Antibody Fv variants against a helical surface of GpW

The binder covered a mostly helical surface of the GpW protein, where alanine, leucine, isoleucine and valine side chains lay among polar and charged ones, with a loop at one edge.

Target sequence: MAYTAADLARIQSAIAKGELEVQYADRKVRYRSIAELREAQTEIVRALDRANPRSRVFRLRHGGKGVR

Starting Fv: VH: QLQLQESGPGLVKPSETLTLTCTVSGGSISSGLNNWVWIRQPPGKGLEWIGHIYQPEYTNYNPSLKSRVTVSVDTSKNQFSLKLNSVAATDTALYYCARAKIGPRGITDVIWGQGTLVTVSS VL: QSALTQPASVSGSPGQSITISCTGTSSYFGDGYSISWYQQHPGKAPELMIYKVSERPSGVSDRFSGSKSGNTASLTISGLQAEDEADYYCSSSLLIGPWVFGGGTKLTVL

Structure prediction before any mutation:
């Protein structure tokens, strides 16, 4: 799933306000807890980092079907 | 090691526009997840966040300065810049640029430039 | 004035421990906010001492520790040394959202 900077801003705002629903660009997601929101924020940050073309590190990340 | 260096005029007249540039070396401004930050410190006073840019399109500014401030990135020069319009004597300060690295659960590292003094005077 | 309140000054003797407080409203200390501490010696740029409330960057002495309780963050310096004499600032930020700084605390080592 592709995330944007705006998606990160939306989830960080929800966490700061204690709100459990986040309206992303293409869907609304209701979370069960602030802990679940923090886990989702962690995944969004990691996904954005993986998608960053200039920060990509050439590494042998996978045998078989390609890298990353 | 990533290093940041501020450059720009040391003296600006009231009502003019202050433009400062931060040159990034030891790494690409496009690499990784970072906030590119401007902070100032009036002589003998505390730190004040001016604003920052996360990736070329997402900016945030201090509400007290928002109407006068623009932060931008020039990836081809590996630089980011501050424009502060309509300066007054109260804008006299030491201006810092900084890089704040974004981790999954918070800001994980901040590297500061050396700072550049800007005096606003007739 | 500052969105985060710090004492204007604190002092301690060499070898003692001191604590600097940083108090804000719930809108700066809730979940999702990253709390940091910076040390600034005269004429020098600030330097990150603590991030994410209590984490130390590589190279920062374990004499420096951070904590938070409710709407107050604390920086504790144990085994106080002369070179710890400096100004200290707390800050709060979201990952890509606004930053706020405390007003700063001058630490004097007597």
């Amino acid at each position: 799933m592709a995330y944007t900077a705006a998606d990160l801003a939306r989830i960080q705002s929800a966490i700061a306000k204690g709100e459990l629903e986040v309206q992303y660009a293409d869907r609304k997601v209701r979370y069960r807890s602030i802990a679940e929101l923090r886990e989702a924020q962690t995944e969004i940050v990691r996904a954005l980092d993986r998608a960053n073309p200039r920060s990509r590190v050439f590494r042998l990340r996978h045998g078989g079907k390609g890298v990353r | 090691q990533l290093q940041l260096q501020e450059s720009g005029p040391g003296l600006v007249k009231p009502s003019e526009t202050l433009t400062l540039t931060c040159t990034v070396s030891g790494g690409s401004i496009s690499s990784g997840l970072n906030n590119w930050v401007w902070i100032r410190q009036p002589p003998g006073k505390g730190l004040e966040w001016i604003g920052h840019i996360y990736q070329p399109e997402y900016t945030n500014y201090n509400p007290s300065l928002k109407s006068r401030v623009t932060v931008s990135v020039d990836t081809s020069k590996n630089q980011f810049s501050l424009k502060l319009n309509s300066v007054a004597a109260t804008d006299t300060a030491l201006y810092y640029c900084a890089r704040a690295k974004i981790g999954p659960r918070g800001i994980t590292d901040v590297i500061w430039g050396q700072g550049t003094l800007v005096t606003v005077s007739s | 004035q500052s969105a985060l309140t710090q004492p204007a000054s604190v002092s301690g003797s060499p070898g003692q421990s001191i604590t600097i407080s940083c108090t804000g409203t719930s809108s700066y200390f809730g979940d999702g906010y990253s709390i940091s501490w910076y040390q600034q010696h005269p004429g020098k740029a600030p330097e990150l001492m603590i991030y994410k409330v209590s984490e130390r960057p590589s190279g920062v002495s374990d004499r420096f520790s951070g904590s938070k309780s409710g709407n107050t963050a604390s920086l504790t310096i144990s085994g106080l040394q002369a070179e710890d004499e400096a100004d200290y600032y707390c800050s709060s930020s979201l990952l890509i959202g606004p930053w706020v700084f405390g007003g700063g605390t001058k630490l004097t080592v007597l």

Residues are numbered sequentially along each chain, not by an antibody scheme. All structures and outcomes described here were computed, and none was confirmed by experiment.

In the starting model, CDR-H1 lay against target V45, L48, D49 and the loop beyond them, CDR-H2 against target A5 and A9, and CDR-H3 near target R38 and T42. The light chain covered parts of the target from L8 to A16 and from I34 to Q41. Each step mutated the parent sequence, meaning the best design up to that point, and was compared with it.

Step 1. Light-chain Y33→F on the binder left predicted binding level with the parent sequence. This CDR-L1 residue rested against target A16 with or without its hydroxyl, which suggested that the hydroxyl added little. Elsewhere, heavy-chain L33 lost its contact with target V45. The tyrosine was retained.

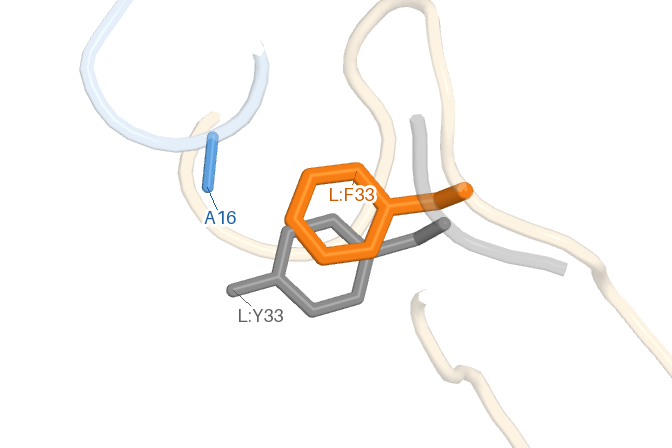
Light-chain Y33→F beside target A16, with the old side chain in gray, the new one in orange and the target in blue. In every panel, a dashed line is a polar contact in that particular model; a bond that most other predictions lack is treated as absent in the text.

Step 2. The mutation here was light-chain D31→S, and modelled binding held. The CDR-L1 aspartate had touched target I34 and R38, whereas serine reached only I34. Heavy-chain R105 also came close to the like-charged target R46. An acid beside an arginine might look valuable, but its removal had no evident net cost. The parent sequence was unchanged.

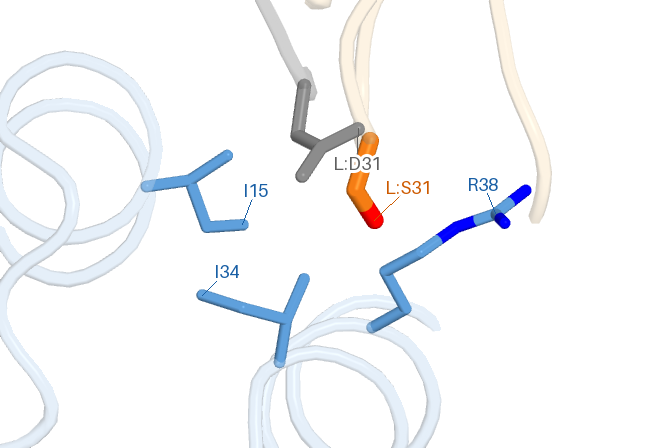
Light-chain D31→S with target I15, I34 and R38.

Step 3. The predicted interaction between the target and the light-chain Y33→H variant was essentially unaffected. The smaller, more polar ring only grazed target A16, against which tyrosine had packed. Together with step 1, this suggested that the contact contributed little. Histidine was not adopted.

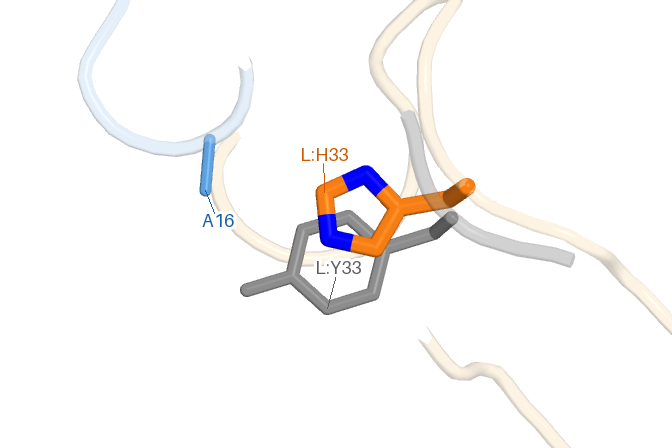
Light-chain Y33→H next to target A16.

Step 4. Heavy-chain G32→L raised predicted binding above that of the parent sequence. Glycine at this CDR-H1 position had offered only a backbone hydrogen bond to target N52. Leucine kept that bond and added packing against target L48 and N52, so the gain plausibly came from covering nonpolar surface near the end of the helix. Other contacts shifted too: heavy-chain S31 left target R54 and hydrogen-bonded to N52, heavy-chain Y54 bonded to the backbone of target A5, and heavy-chain Y58 lost touch with that alanine. The mutation was carried forward.

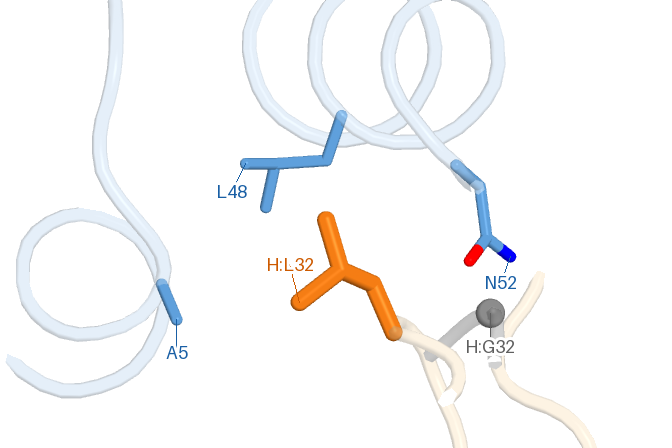
Heavy-chain G32→L with target A5, L48 and N52, the old binder superimposed on the new pose.

Step 5. With light-chain L94→I, computed binding held steady. In the current parent sequence this CDR-L3 leucine lay against target A16, and isoleucine met target Q12 instead. Light-chain L95 and I96 stopped packing against that glutamine, and heavy-chain P104 lost a backbone hydrogen bond to target Q41. Moving the branch point of the side chain seemed to rearrange contacts without net benefit, and leucine stayed.

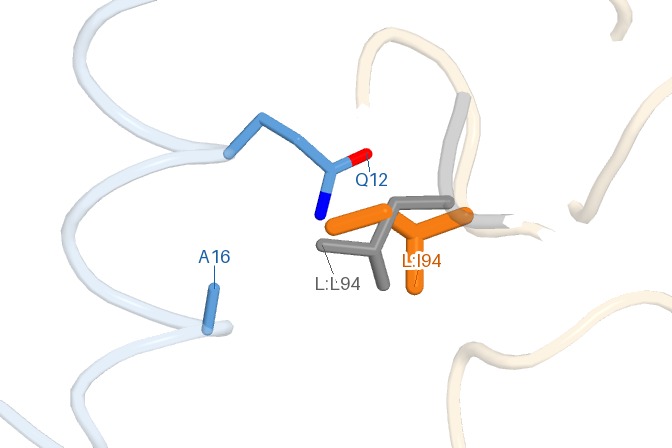
Light-chain L94→I with target Q12 and A16.

Step 6. The modelled interaction between the target and the heavy-chain L33→Q variant suffered. This CDR-H1 leucine had nestled against target V45, L48 and D49. The variant could not be placed on the target with confidence, so its contacts were unknown, but a polar amide was probably a poor partner for the valine and leucine of this patch. The mutation was dropped.

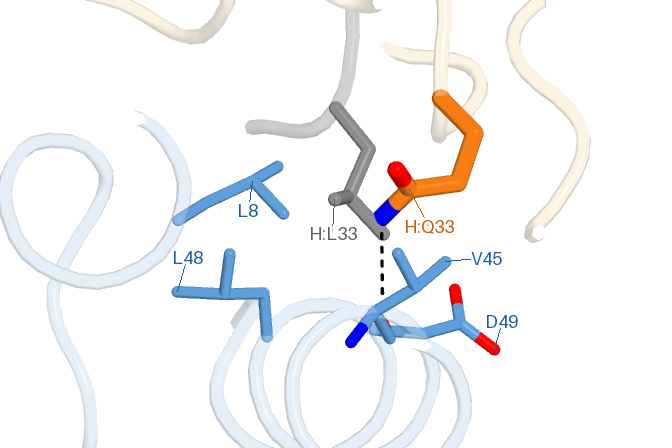
Heavy-chain L33→Q with target L8, V45, L48 and D49.

Step 7. Heavy-chain R105→Y left predicted binding flat against the parent sequence. The CDR-H3 arginine had hydrogen-bonded to target T42 while sitting near the positive charge of target R38. Tyrosine removed that pairing of like charges, leaned on T42 and hydrogen-bonded to target R46. Heavy-chain L32 gained contact with target A51 and light-chain D31 with target I34, but heavy-chain P104 lost its backbone bond to target Q41. The gains and losses may have cancelled, and arginine was kept.

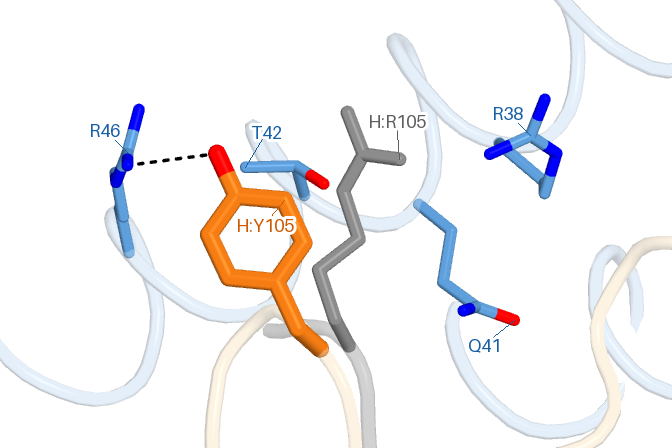
Heavy-chain R105→Y among target R38, Q41, T42 and R46.

Step 8. The next mutation was heavy-chain S31→D, under which expected binding held. The CDR-H1 serine had hydrogen-bonded to target N52, whereas aspartate only brushed target N52 and R54 and formed no salt bridge with the arginine. The serine's bond at this edge of the site therefore seemed dispensable. The parent sequence stood.

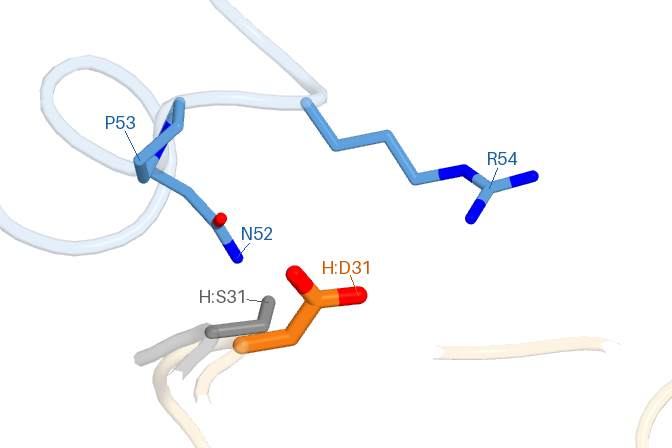
Heavy-chain S31→D near target N52, P53 and R54.

Step 9. The target's predicted interaction with the heavy-chain Y58→P variant weakened. The CDR-H2 tyrosine had covered target A6 and A9, whose small side chains would let a ring lie close to the helix. No reliable pose emerged for the variant. Proline both removed the ring and constrained the backbone, and either effect could have been responsible. Tyrosine remained.

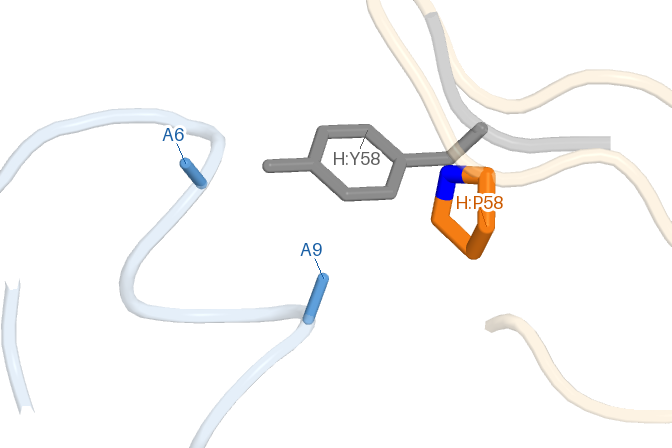
Heavy-chain Y58→P with target A6 and A9.

Step 10. Heavy-chain R105→G kept computed binding about level with the parent sequence. Glycine made no consistent contact, giving up both the hydrogen bond to target T42 and the likely repulsion from target R38. Heavy-chain P104 lost its contacts with target Q41 and T42, light-chain D31 gained one with target I34, and packing against target Q12 passed from light-chain L95 to L94. Since arginine, tyrosine and glycine ranked alike, this side chain apparently contributed little on balance. The mutation was not kept.

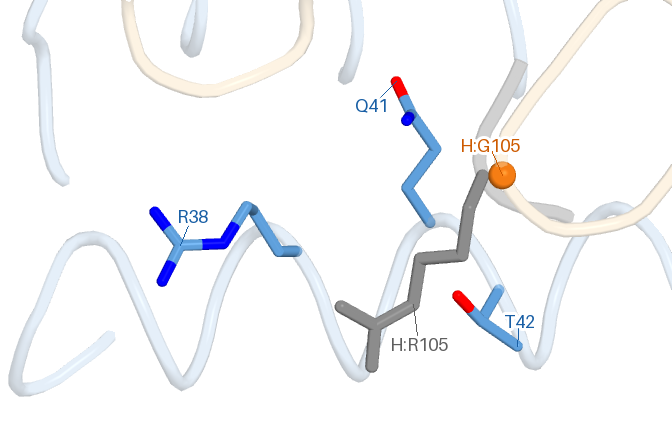
Heavy-chain R105→G with target R38, Q41 and T42.

Step 11. For light-chain L94→F, modelled binding improved. Leucine had reached only target A16, while phenylalanine spanned target Q12, I15 and A16, although light-chain L95 lost its backbone hydrogen bond to Q12. Isoleucine had brought no gain here, so the benefit probably came from the ring's greater reach across neighbouring turns of the helix, beyond simply being nonpolar. Phenylalanine joined heavy-chain L32 in the parent sequence.

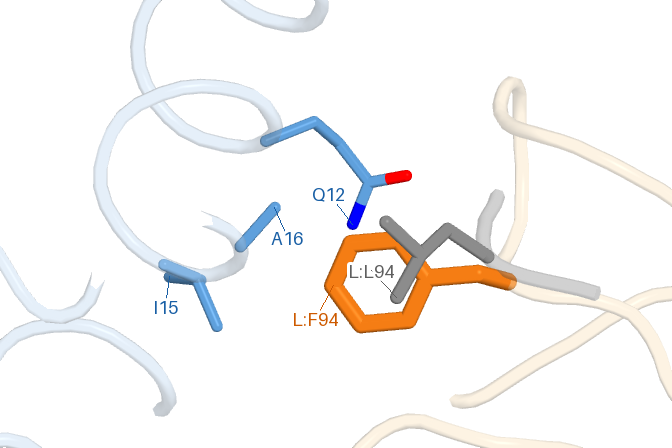
Light-chain L94→F with target Q12, I15 and A16.

Step 12. The predicted interaction between the target and the heavy-chain L32→G variant suffered badly. This reversal of step 4 removed the side chain that had lain against target L48 and N52, and the complex could no longer be modelled confidently. The result supported the value of that packing, though glycine may also have loosened the loop. Leucine was retained.

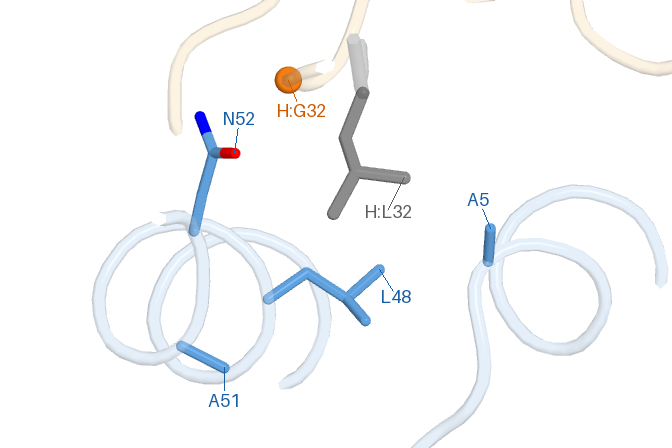
Heavy-chain L32→G with target A5, L48, A51 and N52.

Step 13. Heavy-chain Q55→R sent predicted binding far below that of the parent sequence. The CDR-H2 glutamine had sat against target A5 and A6. A longer, charged side chain may have found neither room nor a partner beside these alanines, but without a dependable pose the contacts could not explain so large a loss. Glutamine stayed.

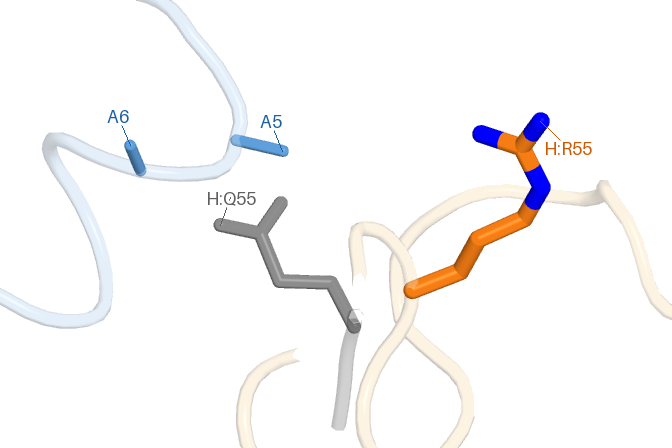
Heavy-chain Q55→R beside target A5 and A6.

Step 14. In the case of heavy-chain L33→T, computed binding worsened sharply. Leucine had packed against target V45, L48 and D49, and the variant's placement was uncertain. Threonine is shorter, partly polar and branched close to the backbone, so it probably could not cover the same patch. It was discarded.

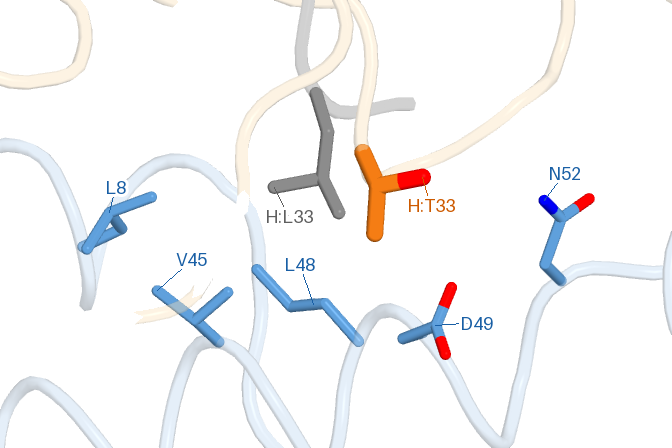
Heavy-chain L33→T with target L8, V45, L48, D49 and N52.

Step 15. The modelled interaction between the target and the heavy-chain L33→F variant suffered greatly. No trustworthy pose showed what became of leucine's contacts with target V45, L48 and D49. Phenylalanine preserved the nonpolar character, so its bulk or flat shape was the likelier problem. With glutamine and threonine also disfavored, the site appeared to select for both shape and hydrophobicity. Leucine again remained.

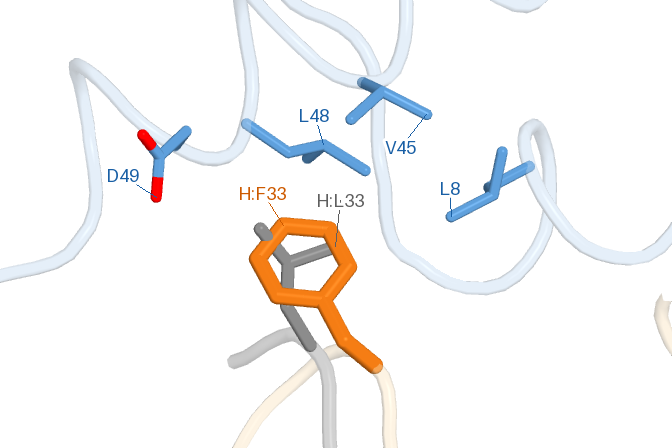
Heavy-chain L33→F with target L8, V45, L48 and D49.

Step 16. Light-chain G32→W moved predicted binding up from the parent sequence. Glycine at this CDR-L1 position had scarcely reached target R38, whereas tryptophan lay against target I15, I34, L37 and R38. The indole plausibly filled vacant space over the aliphatic side chains, with the arginine offering further surface for the ring. The mutation was carried forward.

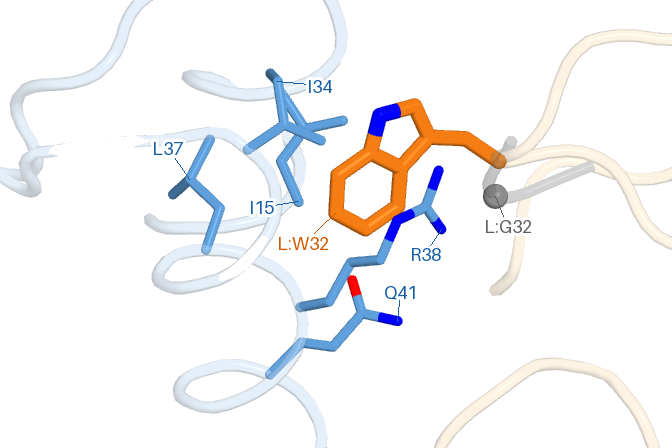
Light-chain G32→W with target I15, I34, L37, R38 and Q41.

Step 17. With heavy-chain I102→W, expected binding worsened severely. The CDR-H3 isoleucine had made only glancing contact with target L8 and V45, and the variant yielded no confident placement. Those target residues were already met by other binder loops, so tryptophan may have crowded the interface or distorted CDR-H3. Isoleucine was kept.

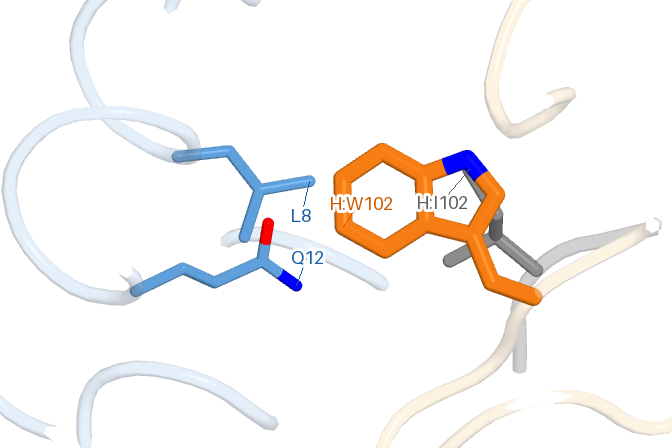
Heavy-chain I102→W near target L8 and Q12.

The best design overall combined heavy-chain G32→L with light-chain G32→W/L94→F. Its predicted binding ranked far above that of the start, and its interface was modelled with moderate confidence.

Final Fv: VH: QLQLQESGPGLVKPSETLTLTCTVSGGSISSLLNNWVWIRQPPGKGLEWIGHIYQPEYTNYNPSLKSRVTVSVDTSKNQFSLKLNSVAATDTALYYCARAKIGPRGITDVIWGQGTLVTVSS VL: QSALTQPASVSGSPGQSITISCTGTSSYFGDWYSISWYQQHPGKAPELMIYKVSERPSGVSDRFSGSKSGNTASLTISGLQAEDEADYYCSSSFLIGPWVFGGGTKLTVL

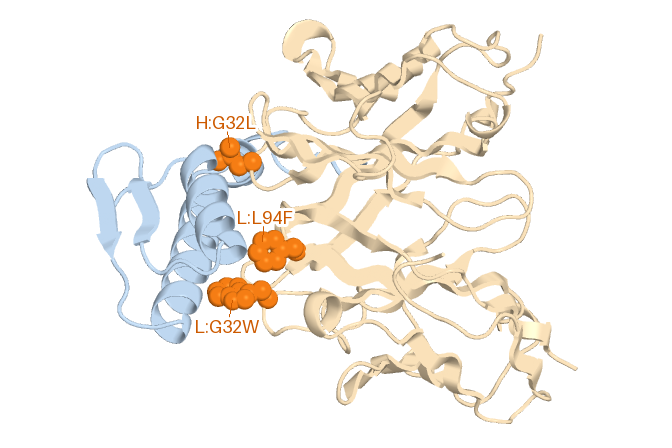
The whole final complex, with the target in pale blue, the binder in pale orange and the side chains that differ from the start as orange spheres.

The predictions favored a binder that covered the nonpolar patches of these helices with well-fitted side chains. That meant leucines at heavy-chain 32 and 33 over the target surface from V45 to N52, tryptophan at light-chain 32 against target I15, I34, L37 and R38, and phenylalanine at light-chain 94 across target Q12, I15 and A16. They also favored keeping heavy-chain Q55 and Y58 by the target's N-terminal alanines, though each was compared with only one replacement. Heavy-chain Y54 and P104 and light-chain L95 and I96 supplied further contacts but were never varied.

The substitutions tried at heavy-chain 31 and 105 and light-chain 31 and 33 made little predicted difference, even when they altered charge near target arginines. The models argued against glycine at heavy-chain 32, polar or aromatic replacements at heavy-chain 33, arginine at heavy-chain 55, proline at heavy-chain 58 and tryptophan at heavy-chain 102. They favored added bulk only where there appeared to be open nonpolar surface to receive it.